Substitutions in a nanobody against a DUF305 protein

A methionine on a helix, with several more methionines around it, marks the site this nanobody faces on a DUF305 domain-containing protein from Hyphomicrobiales. All structures and binding effects here are computed, not measured in a laboratory.

Target: MMRLALTAGLAASMMTAAFAQPAPKPQMGDNMPMKMMMPEASDSASTKEYKASMMRMMQAIPSKFTGDADVDFMMQMKAHHQGAINMAKVALANGKDPAVKKLANEIVSAQEKEIETIDQWLKTKGK

Starting nanobody: QLQLVESGGGLVQPGGSLRLSCEASGFISSIIAFYWYRQAPGKQRELVAFILTNGNNQFADSVKGRFTISRDNAKNTVYLQMNSLRPEDTAIYYCVTLVYGGRIVEPYWGKGTPVTVSS

Here is the predicted structure of the unmutated complex.
């Protein structure tokens, strides 16, 4: 009674197939980060400056890892700090909110000091 | 007085290859990125790939695995190698540079080079 009907009917347990392929795609265009960085004529002055700061950060990020966790941290973190400082300066030049400006000033001050520490450490490694 | 000269476009059969070139001259020291855009007839321009002056690069999903991008710093030239071409790759291809002008970046567009993929 059981032999042959079983193989055909229960292969329909393709519930596994349905659960294995849930890939909702973004509704935006290809390479969304690249598109978001392209300056547009309609951008505000601050948007253009934020986009420029993001492009500079991407350019500063090392293209390769050395494989040394300490060196890679210091090199990668320097690039991220430079980016955060540039963004904070855009906020200081264009923003109005005192709480935002206070945070931006703190970011600039703290991260400039950290970049000095990073640079001194990298010098000790011949970098 | 930045100038961009694109070349390498043409007619090719499906499955074929082309190599586009974009040579920059003039105020090139402020260039931070090169982009390749394309525009097919009746469609909006779309981003194909970019490369930063440090070598970091990315591709549109539609061309990943088929196209590659590289720079020759000595010639200030960017190349787009297009392999396994399909009819849907037919477009005018534009080289675009982003030039840092202090507080903002400015895009500069080439004149475009046509690519036709057809039997």
């Amino acid at each position: 009674m059981m032999r042959l009907a079983l193989t055909a009917g229960l292969a329909a347990s393709m519930m596994t197939a349905a659960f294995a392929q849930p890939a909702p795609k973004p509704q935006m265009g290809d390479n969304m980060p690249m598109k978001m960085m392209m300056p547009e004529a309609s951008d505000s002055a601050s948007t253009k400056e934020y986009k420029a700061s993001m492009m500079r950060m991407m350019q500063a990020i090392p293209s390769k890892f050395t494989g040394d966790a300490d060196v890679d941290f210091m090199m990668q973190m320097k690039a991220h700090h430079q980016g955060a400082i540039n963004m904070a300066k855009v906020a200081l030049a264009n923003g109005k909110d005192p709480a935002v400006k206070k945070l931006a000033n703190e970011i600039v001050s703290a991260q400039e000091k950290e970049i000095e520490t990073i640079d001194q450490w990298l010098k000790t490694k011949g970098k | 007085q930045l100038q961009l000269v694109e070349s390498g476009g043409g007619l090719v059969q499906p499955g074929g290859s082309l190599r586009l070139s974009c040579e920059a001259s003039g105020f090139i020291s402020s260039i931070i990125a090169f982009y390749w855009y394309r525009q097919a007839p009746g469609k909006q321009r779309e981003l194909v790939a970019f490369i930063l002056t440090n070598g970091n690069n990315q591709f549109a999903d539609s061309v990943k695995g088929r196209f590659t991008i590289s720079r020759d710093n000595a010639k200030n030239t960017v190349y787009l190698q297009m392999n396994s071409l399909r009819p849907e790759d037919t477009a005018i291809y534009y080289c675009v540079t982003l030039v840092y002008g202090g507080r903002i970046v400015e895009p500069y567009w080439g004149k475009g080079t046509p690519v036709t993929v057809s039997s």

Numbering runs sequentially along each chain, not by an antibody scheme. Every substitution is in the binder, and each variant is made from and compared with the best design so far.

Does Y100N impair binding? No, it is predicted to improve binding and is carried forward. This CDR3 tyrosine rests against target R56 and hydrogen-bonds to it. Asparagine keeps a hydrogen bond, and the backbone of binder G102 gains another to R56, perhaps because removing the ring makes room.

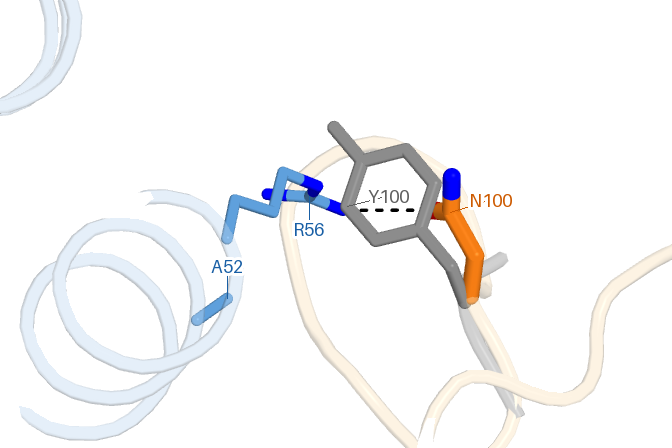
Y100N beside target A52 and R56, with the old side chain gray, the new one orange and target residues blue. In every panel, a dashed line is a polar contact in that particular model; some don't hold up in repeat predictions, and the text doesn't count them.

Should L98N go into the next round? No; it is predicted to undermine binding severely. This CDR3 leucine lies against target M38, P39 and M55, a nonpolar patch that probably suits an amide poorly. The variant cannot be placed reliably on the target.

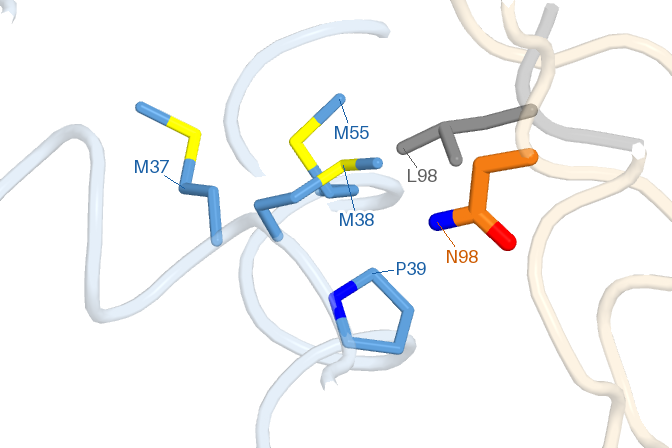
L98N with target M37, M38, P39 and M55.

V105R: keep or toss? Toss; predicted binding worsens sharply. The CDR3 valine touches target P39 and A52, and no dependable binding arrangement emerges with arginine. A long, charged side chain seems ill suited to these nonpolar neighbors.

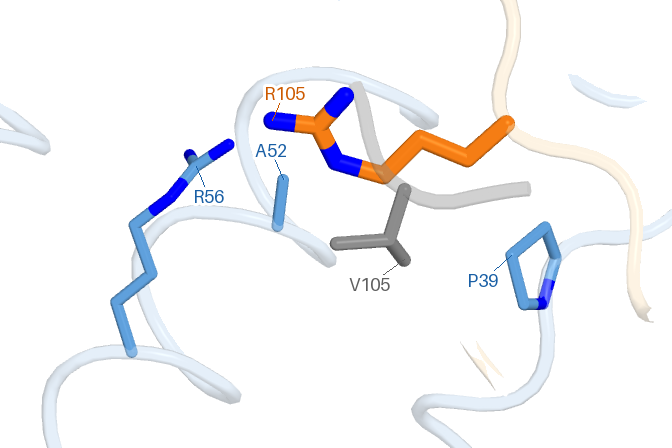
V105R, laid onto the earlier design's pose, with target P39, A52 and R56.

Does L52F/N100E sacrifice binding strength? No, predicted strength improves greatly, and both substitutions stay. In CDR2, phenylalanine keeps leucine's contacts with target M34 and M58 and also reaches M55 and Q59. In CDR3, glutamate lies against target R56 and replaces the hydrogen bond with a salt bridge. Binder P107 picks up target M38, while binder I104 and V105 lose target E49 and P39, respectively. Broader methionine coverage and charge pairing could both help, but their shares cannot be separated.

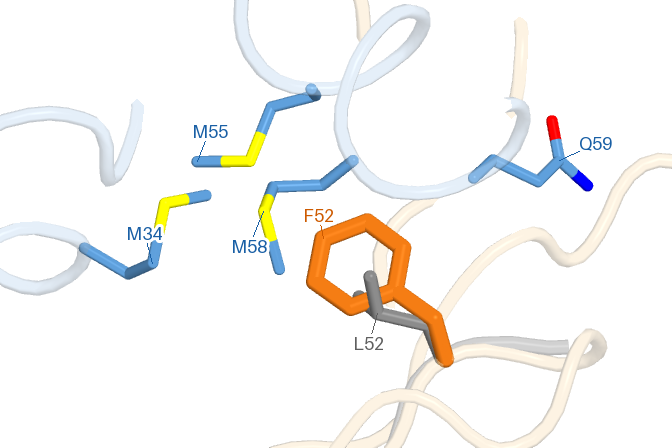
L52F with target M34, M55, M58 and Q59.

Is Q58G/L98M predicted to improve on the best design so far? Yes, it is an improvement, and both substitutions are carried forward. At this stage binder L98 touches target M38 and M55; methionine, longer and more flexible, reaches P39 too. CDR2 position 58 has no lasting target contact before or after, so methionine is the easier explanation, though glycine could act indirectly.

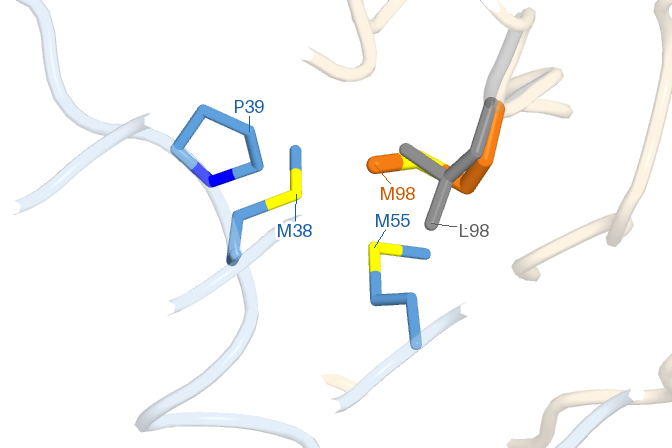
L98M with target M38, P39 and M55, the old binder laid onto the new pose.

Is this binder improved by I32S/V105L? It appears not; modelled binding is far worse. In CDR1, serine trades isoleucine's packing against target M55 and Q59 for a hydrogen bond to Q59. Leucine at 105 adds target R56 to valine's contacts with A52 and M55. Binder N54 and N56 lose their hydrogen bonds to the backbone of target M58, suggesting that the disturbance spreads to CDR2.

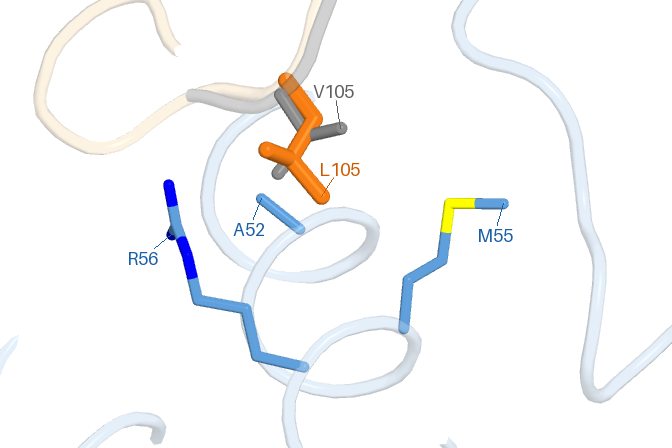
V105L with target A52, M55 and R56.

Does R103Y/P107V impair binding? Yes, predicted binding is badly impaired. In CDR3, R103 forms a salt bridge with target E49, and P107 sits against target M38 and P39. Tyrosine removes the charge and valine the rigid ring; either could explain why no convincing complex results.

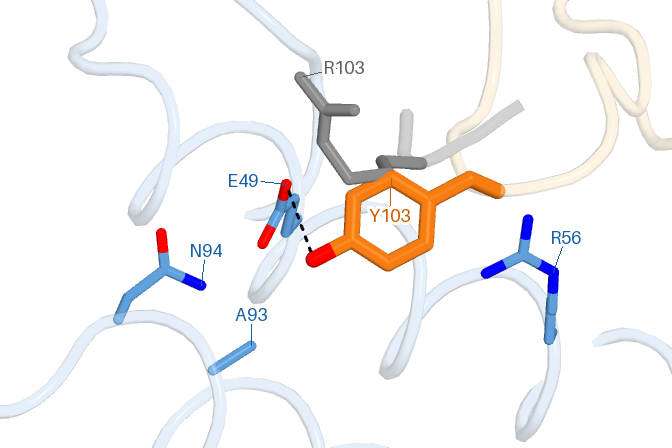
R103Y with target E49, R56, A93 and N94.

Should I32S/I104Y go forward? No; it is expected to undermine binding. Tyrosine in CDR3 keeps the contact with target K48 and adds E49, but serine only grazes target M55 and Q59, and binder E100 stops packing against target R56. The losses apparently outweigh the gain.

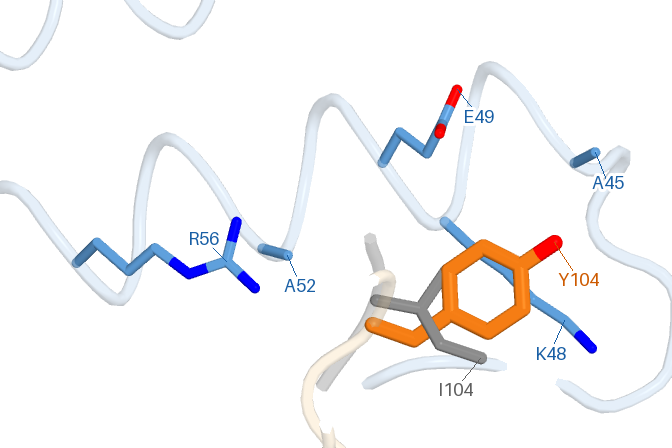
I104Y with target A45, K48, E49, A52 and R56.

F52S/E100V: keep or toss? Toss; computed binding is much worse, and the binder's placement becomes uncertain. Serine removes the ring covering target M34, M55, M58 and Q59, while valine cannot form a salt bridge with target R56. Both losses plausibly matter.

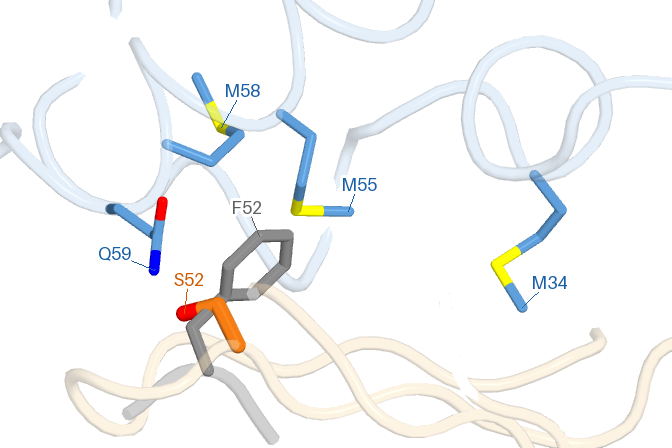
F52S with target M34, M55, M58 and Q59.

Does F52M/P107W sacrifice binding strength? Yes, a great deal of predicted strength is lost. Methionine may cover the target's methionine cluster less well than a flat ring, and tryptophan may crowd target M38 and P39 where proline fits. Without a trustworthy structure, both ideas remain conjecture.

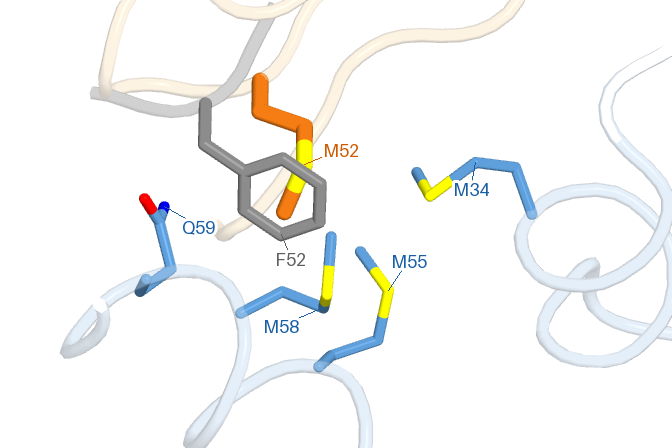
F52M with target M34, M55, M58 and Q59.

Is I32P/F59I predicted to be an improvement? No, it is a large step backward. Proline keeps target M55 but loses Q59, and may distort CDR1. In CDR2, position 59 goes from brushing target D30 and N31 to brushing M28. Binder E100 loses its packing against target R56, and a new salt bridge from binder E106 to target K48 does not rescue the variant.

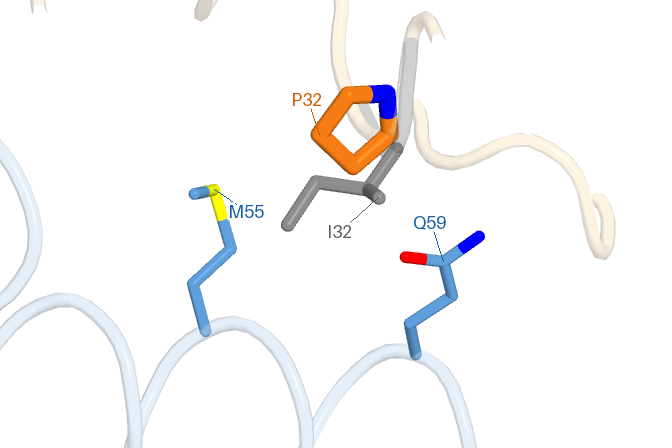
I32P with target M55 and Q59.

Is this binder improved by I32V/F52Y? It appears not; predicted binding is about the same, so neither substitution is adopted. Valine retains target M55 and Q59, while tyrosine retains target M55, M58 and Q59 but gives up M34. Similar side chains seem to do similar work, even though binder E100 no longer rests against target R56.

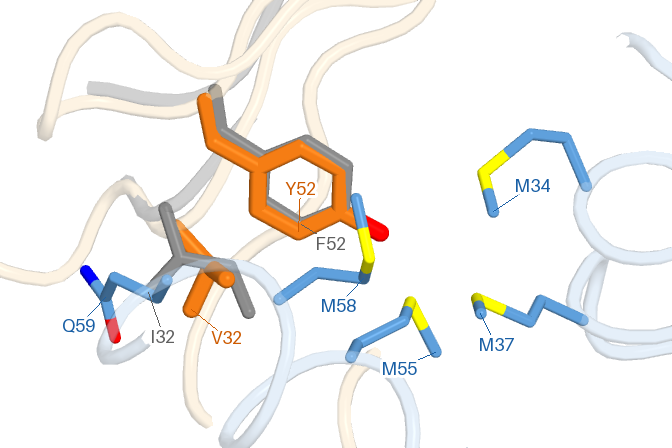
F52Y and I32V with target M34, M37, M55, M58 and Q59.

Does I32F impair binding? Yes, modelled binding is impaired. The ring still meets target M55 and Q59, but packing is lost between binder M98 and target P39, and between binder E100 and target R56. Extra bulk in CDR1 may nudge CDR3 out of place.

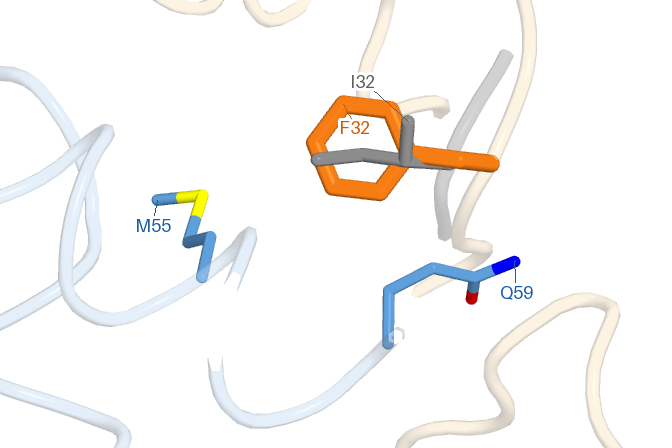
I32F with target M55 and Q59.

Should I32W/R103Q go into the next round? No; it is predicted to undermine binding heavily, and yields no reliable complex. Tryptophan may be too large for isoleucine's place against target M55 and Q59, and neutral glutamine cannot keep the salt bridge to target E49.

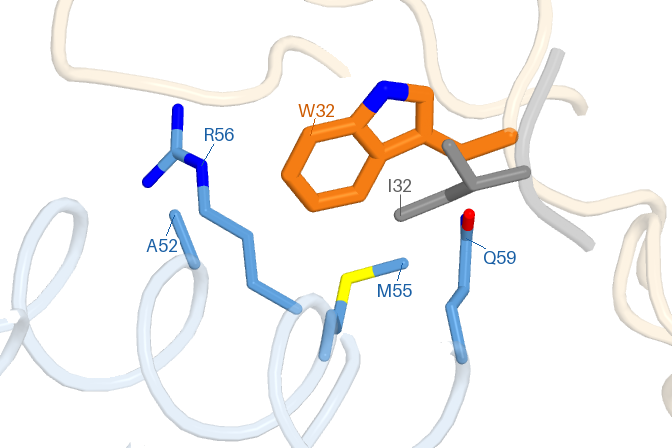
I32W with target A52, M55, R56 and Q59.

N54Y/M98Y: keep or toss? Toss; predicted binding falls steeply. In CDR2, N54 hydrogen-bonds to the backbone of target M58, Q59 and I61, and tyrosine loses those bonds. Tyrosine at 98 still touches target M38, P39 and M55, although binder P107 loses target M38. The missing bonds are a likely cause, but bulk at 98 may contribute.

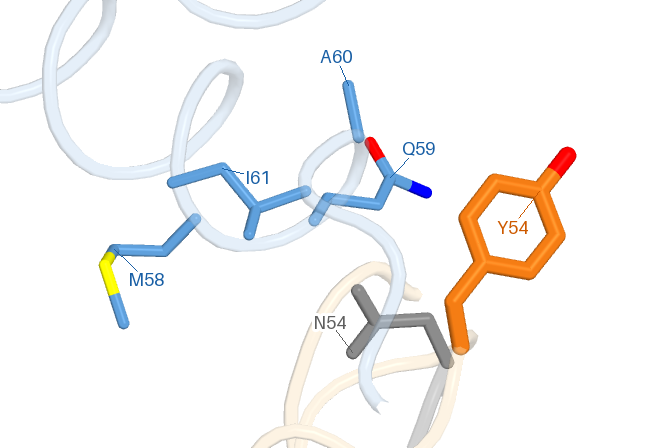
N54Y with target M58, Q59, A60 and I61.

Does R103E/V105Y sacrifice binding strength? Yes, predicted strength drops. Glutamate replaces the salt bridge to target E49 with a like charge, which probably repels it. Tyrosine keeps target A52 and M55 and adds R56, while binder I32 and E100 lose their packing against target Q59 and R56, respectively.

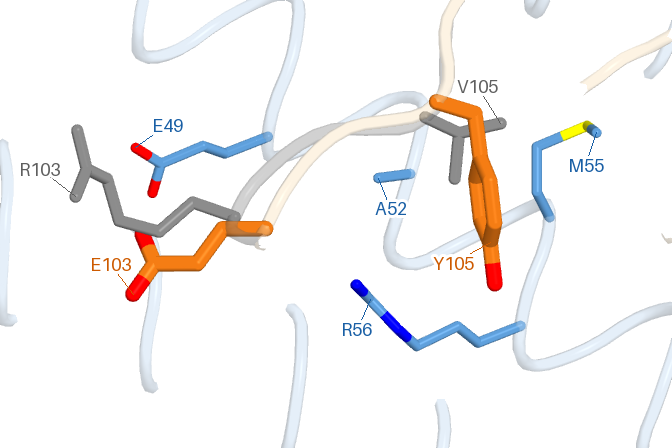
V105Y and R103E with target E49, A52, M55 and R56.

Is N54H/N56I predicted to beat the best design so far? No, it is a step backward. Histidine preserves the hydrogen bonds at 54, but isoleucine at 56, also in CDR2, loses those to the backbone of target M58 and I61 and touches only S63. That loss may explain the result, despite a new hydrogen bond from binder Y35 to the backbone of target M34.

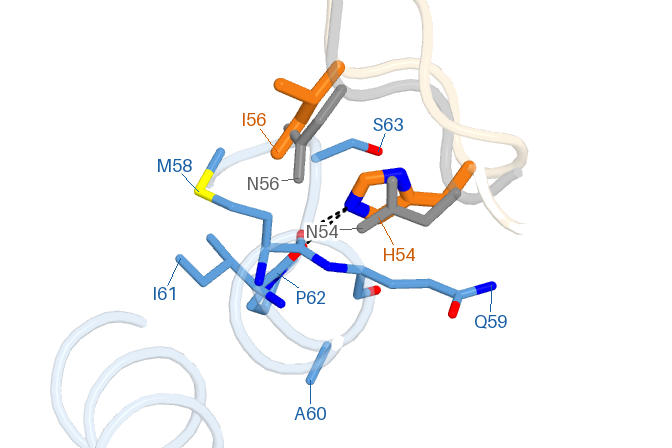
N54H and N56I with target M58 through S63.

Is this binder improved by V105I? It appears not; computed binding hardly changes, and valine stays. Isoleucine keeps target A52 and M55 and reaches R56, while binder E100 gives up its packing there, possibly an even trade.

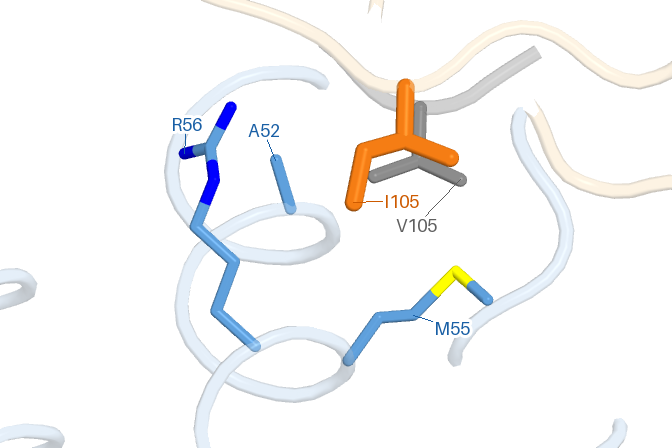
V105I with target A52, M55 and R56.

The best design overall carries L52F/Q58G/L98M/Y100E. It is predicted to bind far better than the starting nanobody, with moderate confidence in the modelled interface.

Best design: QLQLVESGGGLVQPGGSLRLSCEASGFISSIIAFYWYRQAPGKQRELVAFIFTNGNNGFADSVKGRFTISRDNAKNTVYLQMNSLRPEDTAIYYCVTMVEGGRIVEPYWGKGTPVTVSS

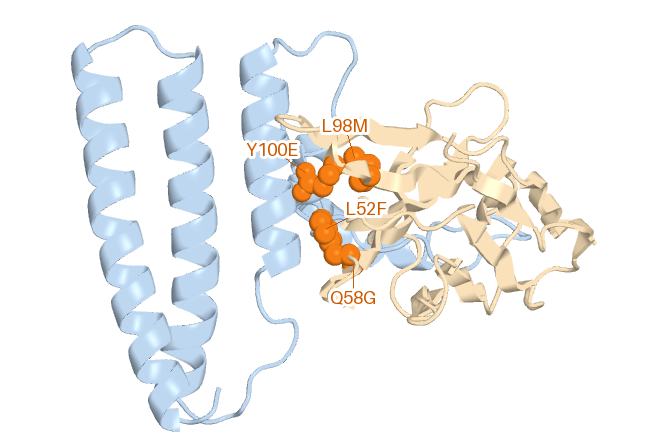
The whole final complex, target pale blue and binder pale orange, with side chains that differ from the start as orange spheres.

The predictions favor a binder that covers the target's M34, M38, M55 and M58 with well-fitted nonpolar side chains: an aromatic ring at binder position 52, methionine at 98, and isoleucine or valine at 32 and 105. Binder Y35, Y37, F50 and P107 complete that surface. Around it, they favor opposite charges, with binder E100 facing target R56 and binder R103 facing target E49, and hydrogen bonds from binder N54 and N56 to the target backbone where the helix ends.

Many of these preferences rest on paired substitutions and are tentative. The clearest things to avoid are asparagine at 98, arginine at 105 and a bulky ring at 32. Variants that give up either salt bridge or CDR2's hydrogen bonds to the target backbone are also predicted to bind less well.